Minibinder variants against a helix-turn-helix transcriptional regulator

A lysine on a helix near the target's C-terminus stands out in this site, meeting both acidic and nonpolar side chains of the binder. The target is a helix-turn-helix transcriptional regulator from the Terrabacteria group, and the binder is a 94-residue minibinder. All structures here are computer models, and all binding effects are predicted from them, not measured.

Target sequence: MHYGQVIKAKRQAQSLSSQKLADILGINRSALCLYETGKRNVSKNHAKIMENYINGRYDIAIRDMLLSNLRKKYEHLTGRKGLEFWE

Starting binder: NKLRKLVEELIDIIKEKLNIMGLKYLLDYEFEDEGDEYVLELFIVIYNQFEKAKEVRKIVEEEKEKLKKKYKISEEDIDNFIFTLSILLRKVAQ

Structure prediction before any mutation:
């Protein structure tokens, strides 16, 4: 119970949908959602992945991906490459 | 669904208010409704008038809160609604 709330709180703080996080972690979205609500205990196969996520092992990769997507969105909307941006 | 209608109205109101402010801007958004989770990503590019960014953020937040009350969005739906606002600034020749 407490464990799944930690996972969801972190995911929401990173502005990630359950589908995006599931894709990053290589697990089914349905499994992630069940873990987050506490309706299912984290399987042994997924326990290390969830521990790594909570402990910040994916944080740099997630941040880099989100920044890259934002930069691509800026370039698409404005037609300009390589600009610094706020937020 | 109430959240989709909320999102559509929010976008319209934001465009109206930014137009009234005389901003030069671009606005894009993506809304995903997965039944048990909702994601809105809102992107606003402001040209030249960087000092307006705080006011734009305030408008978006205020209008979002008004619409949550208007549509009587439940606490469960609020807890499963992920909203991201990205304000991007671009300098262009005047």

That lysine is target Lys73, which pairs with binder Asp28 and Glu30 and lies against binder Phe43. The binder's third strand runs from target Ser15 and Ser17 to target Leu70, Tyr74 and Arg80, while an acidic binder loop faces target Arg11 and Arg29. Each variant is made from and compared with the template, the best design so far.

The first variant carries E37R, E41Y and N80R, and the predicted verdict is destabilizing for binding. In the template, binder Glu37 pairs with target Arg11, binder Glu41 with target Lys20, and binder Asn80 hydrogen-bonds to target Lys8. The variant cannot be placed reliably. Removing acids and adding arginines opposite basic residues probably trades attraction for repulsion, and the starting design stays.

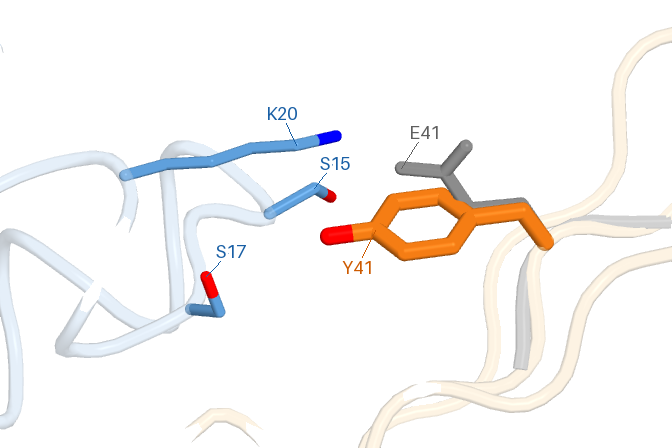
E41Y near target Ser15, Ser17 and Lys20, with the variant laid onto the template's pose, the old side chain gray, the new one orange and target residues blue. Only one of the repeated predictions is pictured each time, with dashes for its possible hydrogen bonds; the discussion ignores those that don't recur across predictions.

Following E34K, V39R and I82S, the complex is predicted to be less stable. Binder Ile82, on the third strand, rests against target Ser15 and Ser17, while binder Glu34 and Val39 only graze the target. No dependable arrangement emerges for the variant. Serine offers less packing surface, and added positive charge near target Arg29 may also hurt.

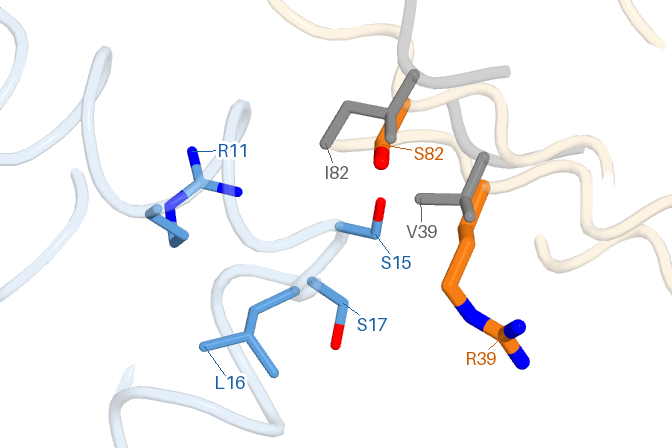
I82S and V39R beside target Arg11, Ser15, Leu16 and Ser17.

The binder with F43Y is predicted to outbind the template. On the second strand, the new tyrosine lies against target Leu70 and Lys73 as the phenylalanine does, and binder Glu37 picks up contact with target Ser17. A hydroxyl may suit the partly polar surroundings of a lysine, though no new hydrogen bond appears to explain the gain. F43Y is carried forward.

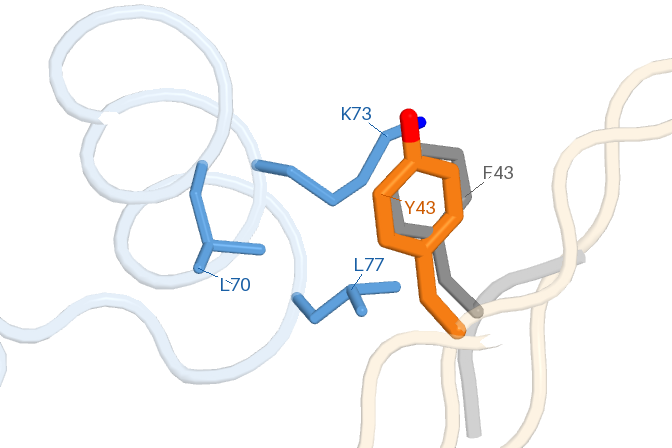
F43Y with target Leu70, Lys73 and Leu77.

The next change is R57N, F83Y and I87R, computed to be strongly destabilizing for binding. Target Glu87 is held in the template by a salt bridge from binder Arg57, on the second helix, and a main-chain hydrogen bond with binder Ile87. Binder Phe83 has no lasting target contact. The variant's placement is uncertain, but asparagine cannot keep the salt bridge, which is one plausible cost.

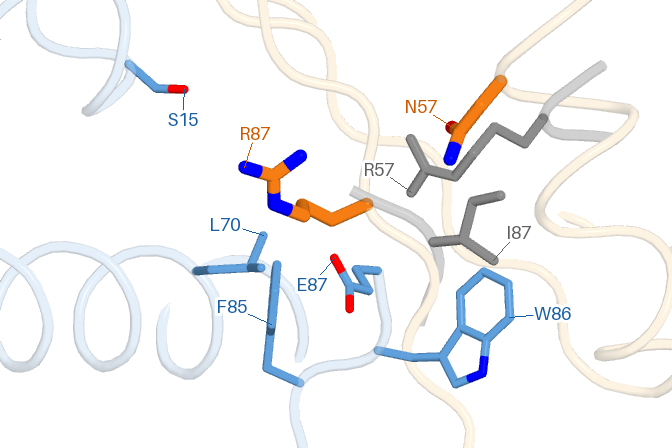
I87R and R57N with target Ser15, Leu70, Phe85, Trp86 and Glu87.

With E37R, L88A and R90Y, the modelled complex is far less stable. Binder Glu37 again has its charge reversed opposite target Arg11. Alanine removes most of the side chain that binder Leu88 sets against target Leu70, Tyr74 and Leu83, and tyrosine replaces an arginine lying along target Tyr74, Thr78 and Arg80. No trustworthy pose results, and the loss cannot be divided among the substitutions.

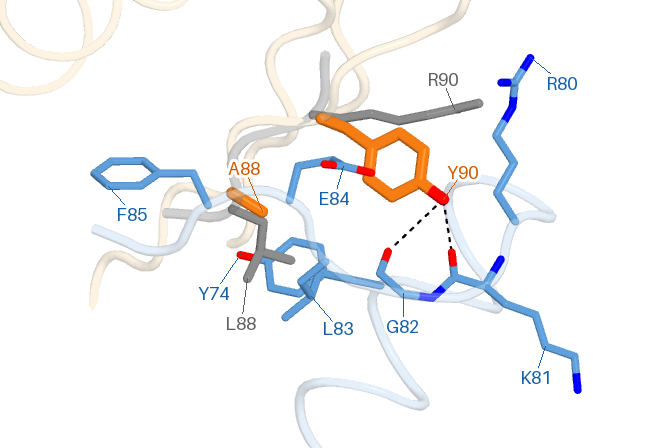
R90Y and L88A with target Tyr74 and the stretch from Arg80 to Phe85.

A binder carrying D79K, N80Q and L88E is expected to fall far short of the template. Binder Asp79 and Asn80, on the third helix, both engage target Lys8, which a new lysine would tend to repel. Glutamate at binder position 88 would bring a charge into the nonpolar patch around target Leu70. These are inferences, since the variant finds no well-defined position.

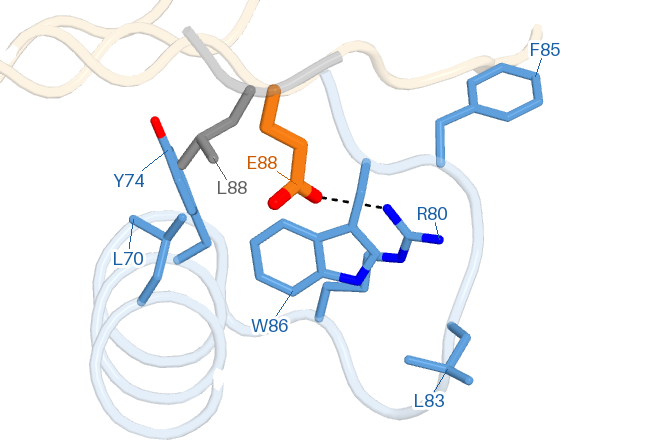
L88E with target Leu70, Tyr74, Arg80, Leu83, Phe85 and Trp86.

For S86H alone, the predicted verdict is roughly neutral for binding. Binder Ser86, on the third strand, hardly reaches target Leu70, whereas the larger histidine rests on it. Elsewhere, binder Tyr43 gains target Leu77 and binder Leu88 gains target Trp86, while binder Glu37 loses target Ser17. The added contact brings no clear benefit, and the template keeps its serine.

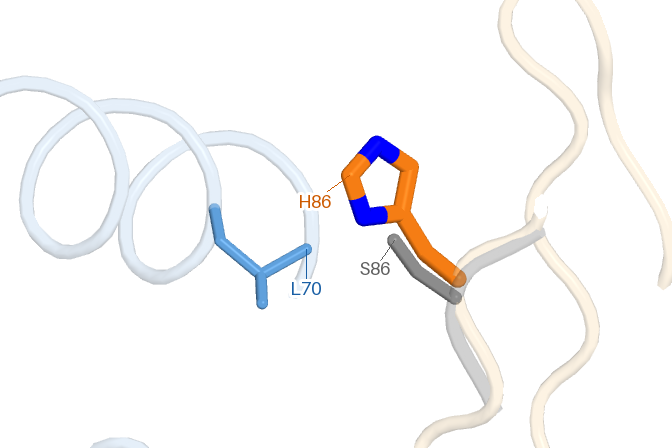
S86H beside target Leu70.

Following D28Q, E30R and L89V, the complex is predicted to be much less stable. Binder Asp28 and Glu30, on the first strand, are the acidic partners of target Lys73, and binder Leu89 meets target Phe85 through packing and a main-chain hydrogen bond. The new contacts cannot be read with confidence. Neutralizing one acid and reversing the other probably leaves the lysine without a welcoming surface.

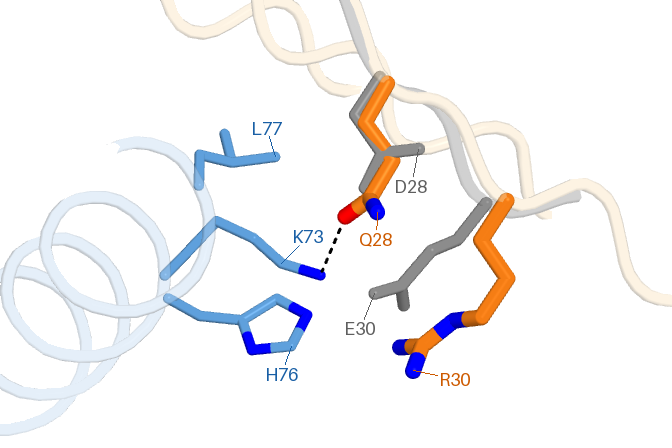
D28Q and E30R with target Lys73, His76 and Leu77.

The binder with L26I, I82L and R90Y is predicted to outbind the template by a wide margin. Binder Ile26 keeps the first strand's contact with target Leu77. Binder Leu82 lies along target Ser15, Leu16 and Ser17, where the template's isoleucine meets Gln12 and Ser15. Binder Tyr90 covers target Tyr74, Thr78 and Arg80 as the arginine does, but without a like charge beside Arg80. Better loop packing and relief of repulsion are both plausible, and neither is isolated. All three substitutions enter the template, including R90Y, seen earlier in a losing combination.

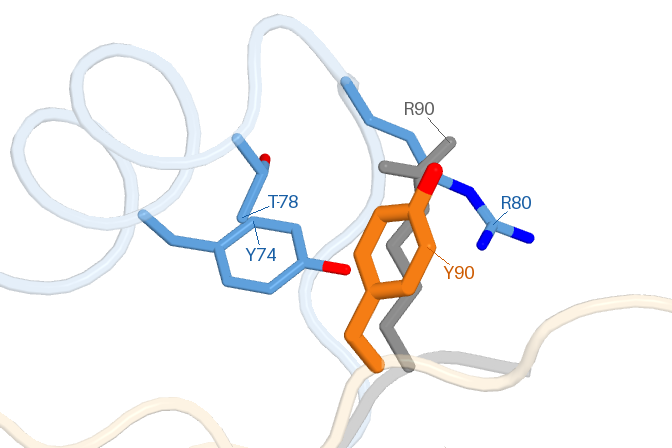
R90Y with target Tyr74, Thr78 and Arg80.

The change is now E34M, Q49R and S86H, and the computed verdict is stabilizing for binding. In the binder's loop, Met34 lies against target Arg29, which the glutamate only brushes. Binder His86 again reaches target Leu70, and binder position 49 has no steady contact before or after. Since S86H is about neutral on the earlier template, methionine packing is a tempting explanation, but it is not tested alone. All three are kept.

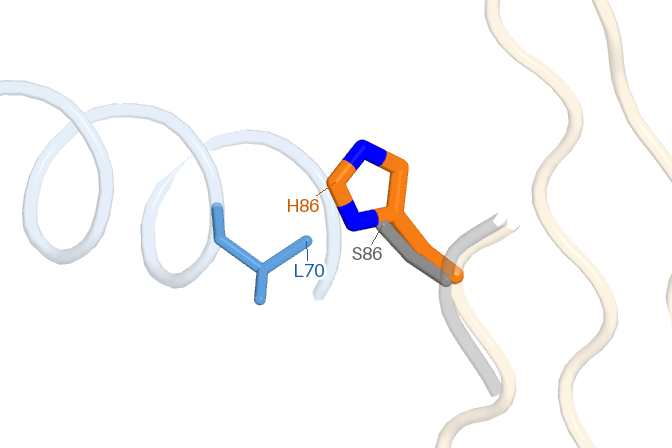
S86H and its target neighbour Leu70.

After D28I, R57T and L82S, the predicted complex is far less stable. The variant has no reliable pose, but neither isoleucine nor threonine can keep the template's salt bridges to target Lys73 and Glu87. Serine is also probably too small to replace binder Leu82 against target Gln12 and Ser15 through Ser17. Separate parts of the interface are altered at once, and any could account for the drop.

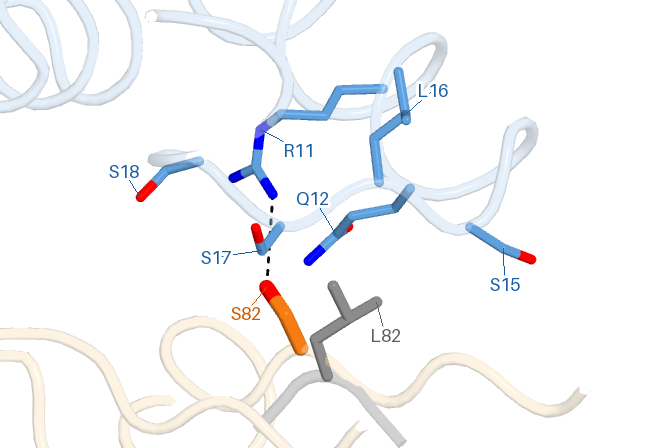
L82S with target Arg11, Gln12 and Ser15 through Ser18.

The binder with Y43H, D79E and Y90N is expected to underperform the template badly. Binder His43 retains target Lys73 but loses Leu70 and Leu77. Binder Asn90 hydrogen-bonds to target Arg80 in place of the tyrosine's packing on Thr78 and Arg80, and binder Lys91 loses its backbone bond to that arginine. Binder Glu79 preserves the backbone bond to target Gln12. The loss of the large rings is the likeliest cost.

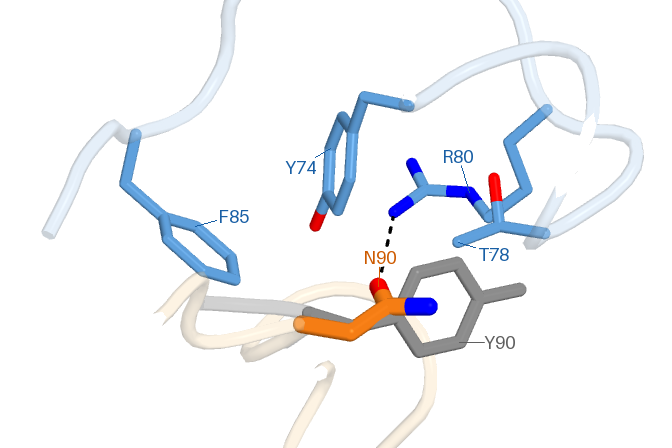
Y90N with target Tyr74, Thr78, Arg80 and Phe85.

For E30K, L88G and L89P, the predicted verdict is destabilizing for binding. Binder Lys30 gives up the salt bridge to target Lys73. Binder Gly88 loses target Leu70 and Leu83 and scarcely reaches Tyr74, while binder Pro89 loses the backbone bond to that tyrosine. Glycine and proline both suit strands poorly, which may explain why binder Tyr90 and Lys91 also release target Arg80. New contacts elsewhere with target Tyr74 apparently do not compensate.

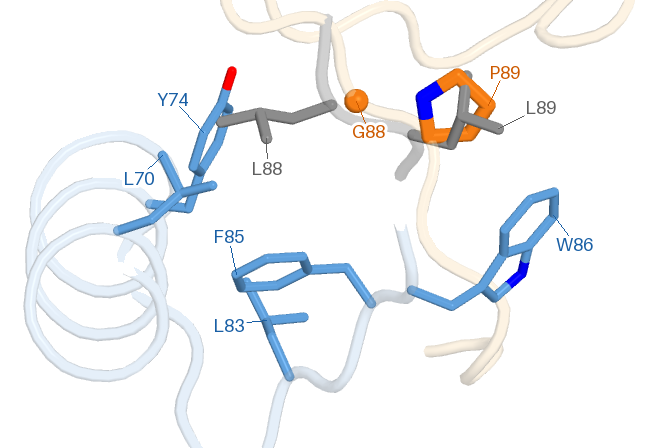
L88G and L89P with target Leu70, Tyr74, Leu83, Phe85 and Trp86.

Following E37L alone, the modelled complex is much less stable. In the template, binder Glu37 forms salt bridges with target Arg11 and Arg29, rests on target Ser17, and hydrogen-bonds to both the backbone and side chain of target Ser18. Leucine has similar bulk but its side chain can make none of these polar bonds, and no convincing pose is found. This single substitution points to the carboxylate as an anchor.

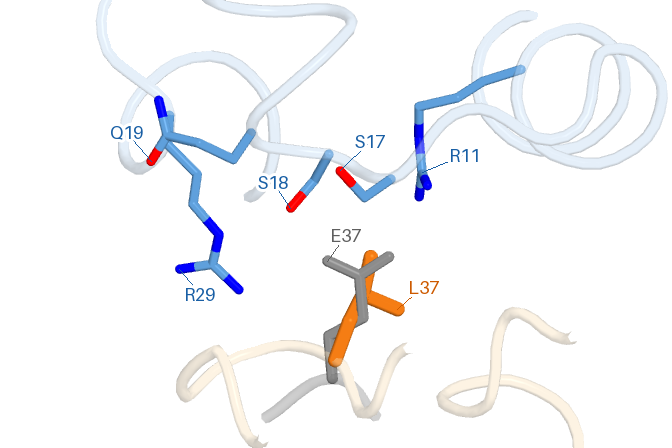
E37L, laid onto the template's pose, with target Arg11, Ser17, Ser18, Gln19 and Arg29.

The binder with L82V, H86N and Y90H is predicted to trail the template. Binder Val82 keeps target Ser17 but no longer reaches Gln12, Ser15 or Leu16, and binder Thr84 loses target Ser15. Binder Asn86 still touches target Leu70, while binder His90 keeps the tyrosine's partners and adds packing and a hydrogen bond to target Tyr74. The shorter side chain at binder position 82 is the most visible suspect, though it is not isolated.

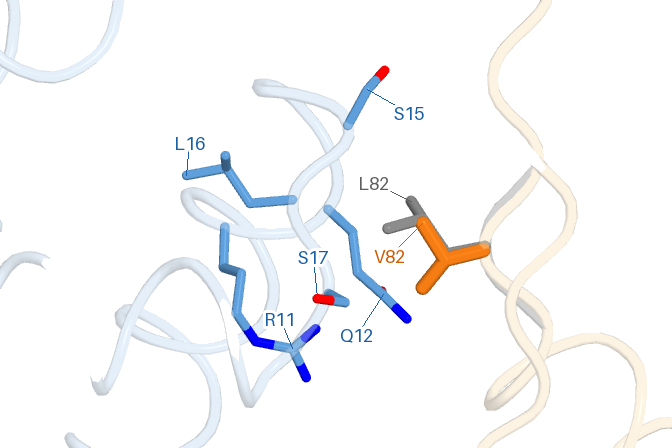
L82V with target Arg11, Gln12, Ser15, Leu16 and Ser17.

The next change is F50V, A53M and L82T, computed to be strongly destabilizing for binding. On the second helix, binder Val50 still meets target Phe85, though without an aromatic ring, and binder Met53 gains a contact with target Glu87 that alanine lacks. Binder Thr82, like valine, reaches only target Ser17. Reduced packing probably contributes, but the contacts do not fully explain the size of the loss.

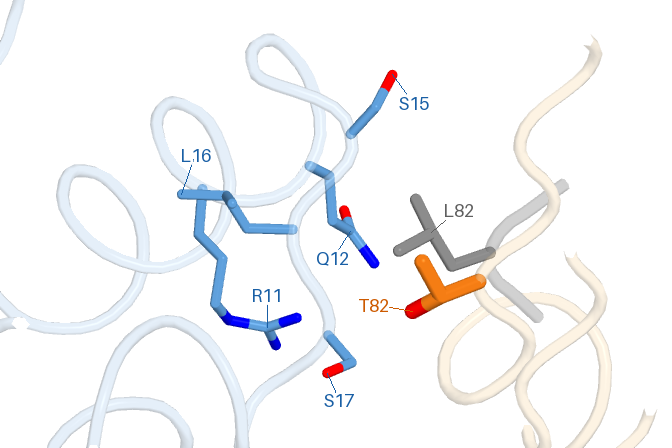
L82T with target Arg11, Gln12, Ser15, Leu16 and Ser17.

With N80Q, L88V and L89I, the complex is predicted to be less stable. Binder Gln80 loses the hydrogen bond to target Lys8. Binder Val88 keeps target Tyr74 and gains Phe85, but lets go of Leu70 and Leu83. Binder Ile89 only skims target Glu84 and Trp86, and the backbone bonds from binder positions 89 and 91 disappear. Even these conservative substitutions seem to disturb the fit, so the template stays.

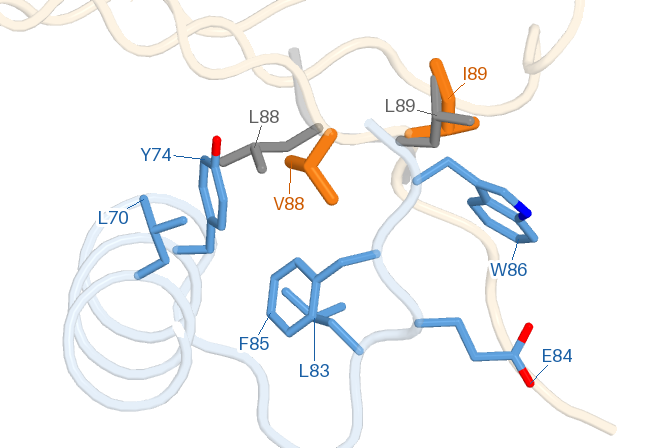
L88V and L89I with target Leu70, Tyr74 and Leu83 through Trp86.

The best design overall carries L26I, E34M, F43Y, Q49R, I82L, S86H and R90Y. It is predicted to bind far better than the starting design, and its interface is modelled with confidence.

Final binder: NKLRKLVEELIDIIKEKLNIMGLKYILDYEFEDMGDEYVLELYIVIYNRFEKAKEVRKIVEEEKEKLKKKYKISEEDIDNFLFTLHILLYKVAQ

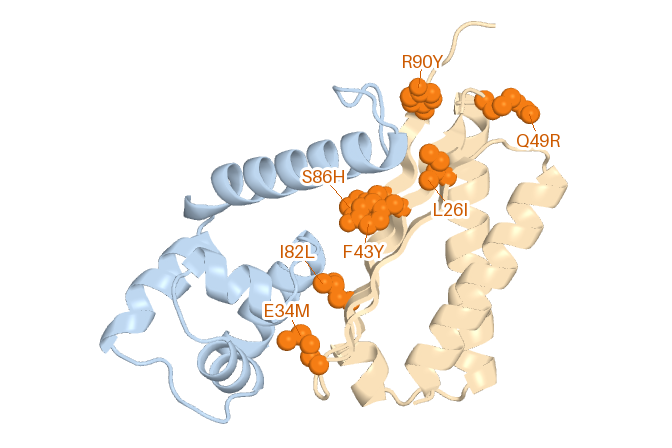
The whole final complex, with the target pale blue, the binder pale orange and side chains that differ from the start as orange spheres.

The predictions favor a binder that answers this target's charges. The clearest case is glutamate at binder position 37, facing target Arg11, Ser18 and Arg29. Combined substitutions also support acids at binder positions 28 and 30 for target Lys73, arginine at binder position 57 for target Glu87, and binder Asp79 and Asn80 near target Lys8.

For packing, they favor tyrosine at binder position 43 against target Leu70, Lys73 and Leu77, the only gain traced to a single substitution. On grouped evidence, they prefer binder Leu82 along target Ser15 through Ser17, binder Leu88 among target Leu70, Tyr74 and Leu83, and an uncharged binder Tyr90 beside target Arg80. Binder Ile26, Met34, Arg49 and His86 belong to improved designs without any demonstrated benefit of their own.

The models disfavor combinations that add positive charge opposite the target's lysines and arginines, remove salt bridges, shorten binder positions 82 or 88, shrink the rings at binder positions 43, 50 and 90, or put glycine and proline in the third strand. An extra contact is not enough by itself, and the better predicted binders refine their packing while keeping the charged anchors in place.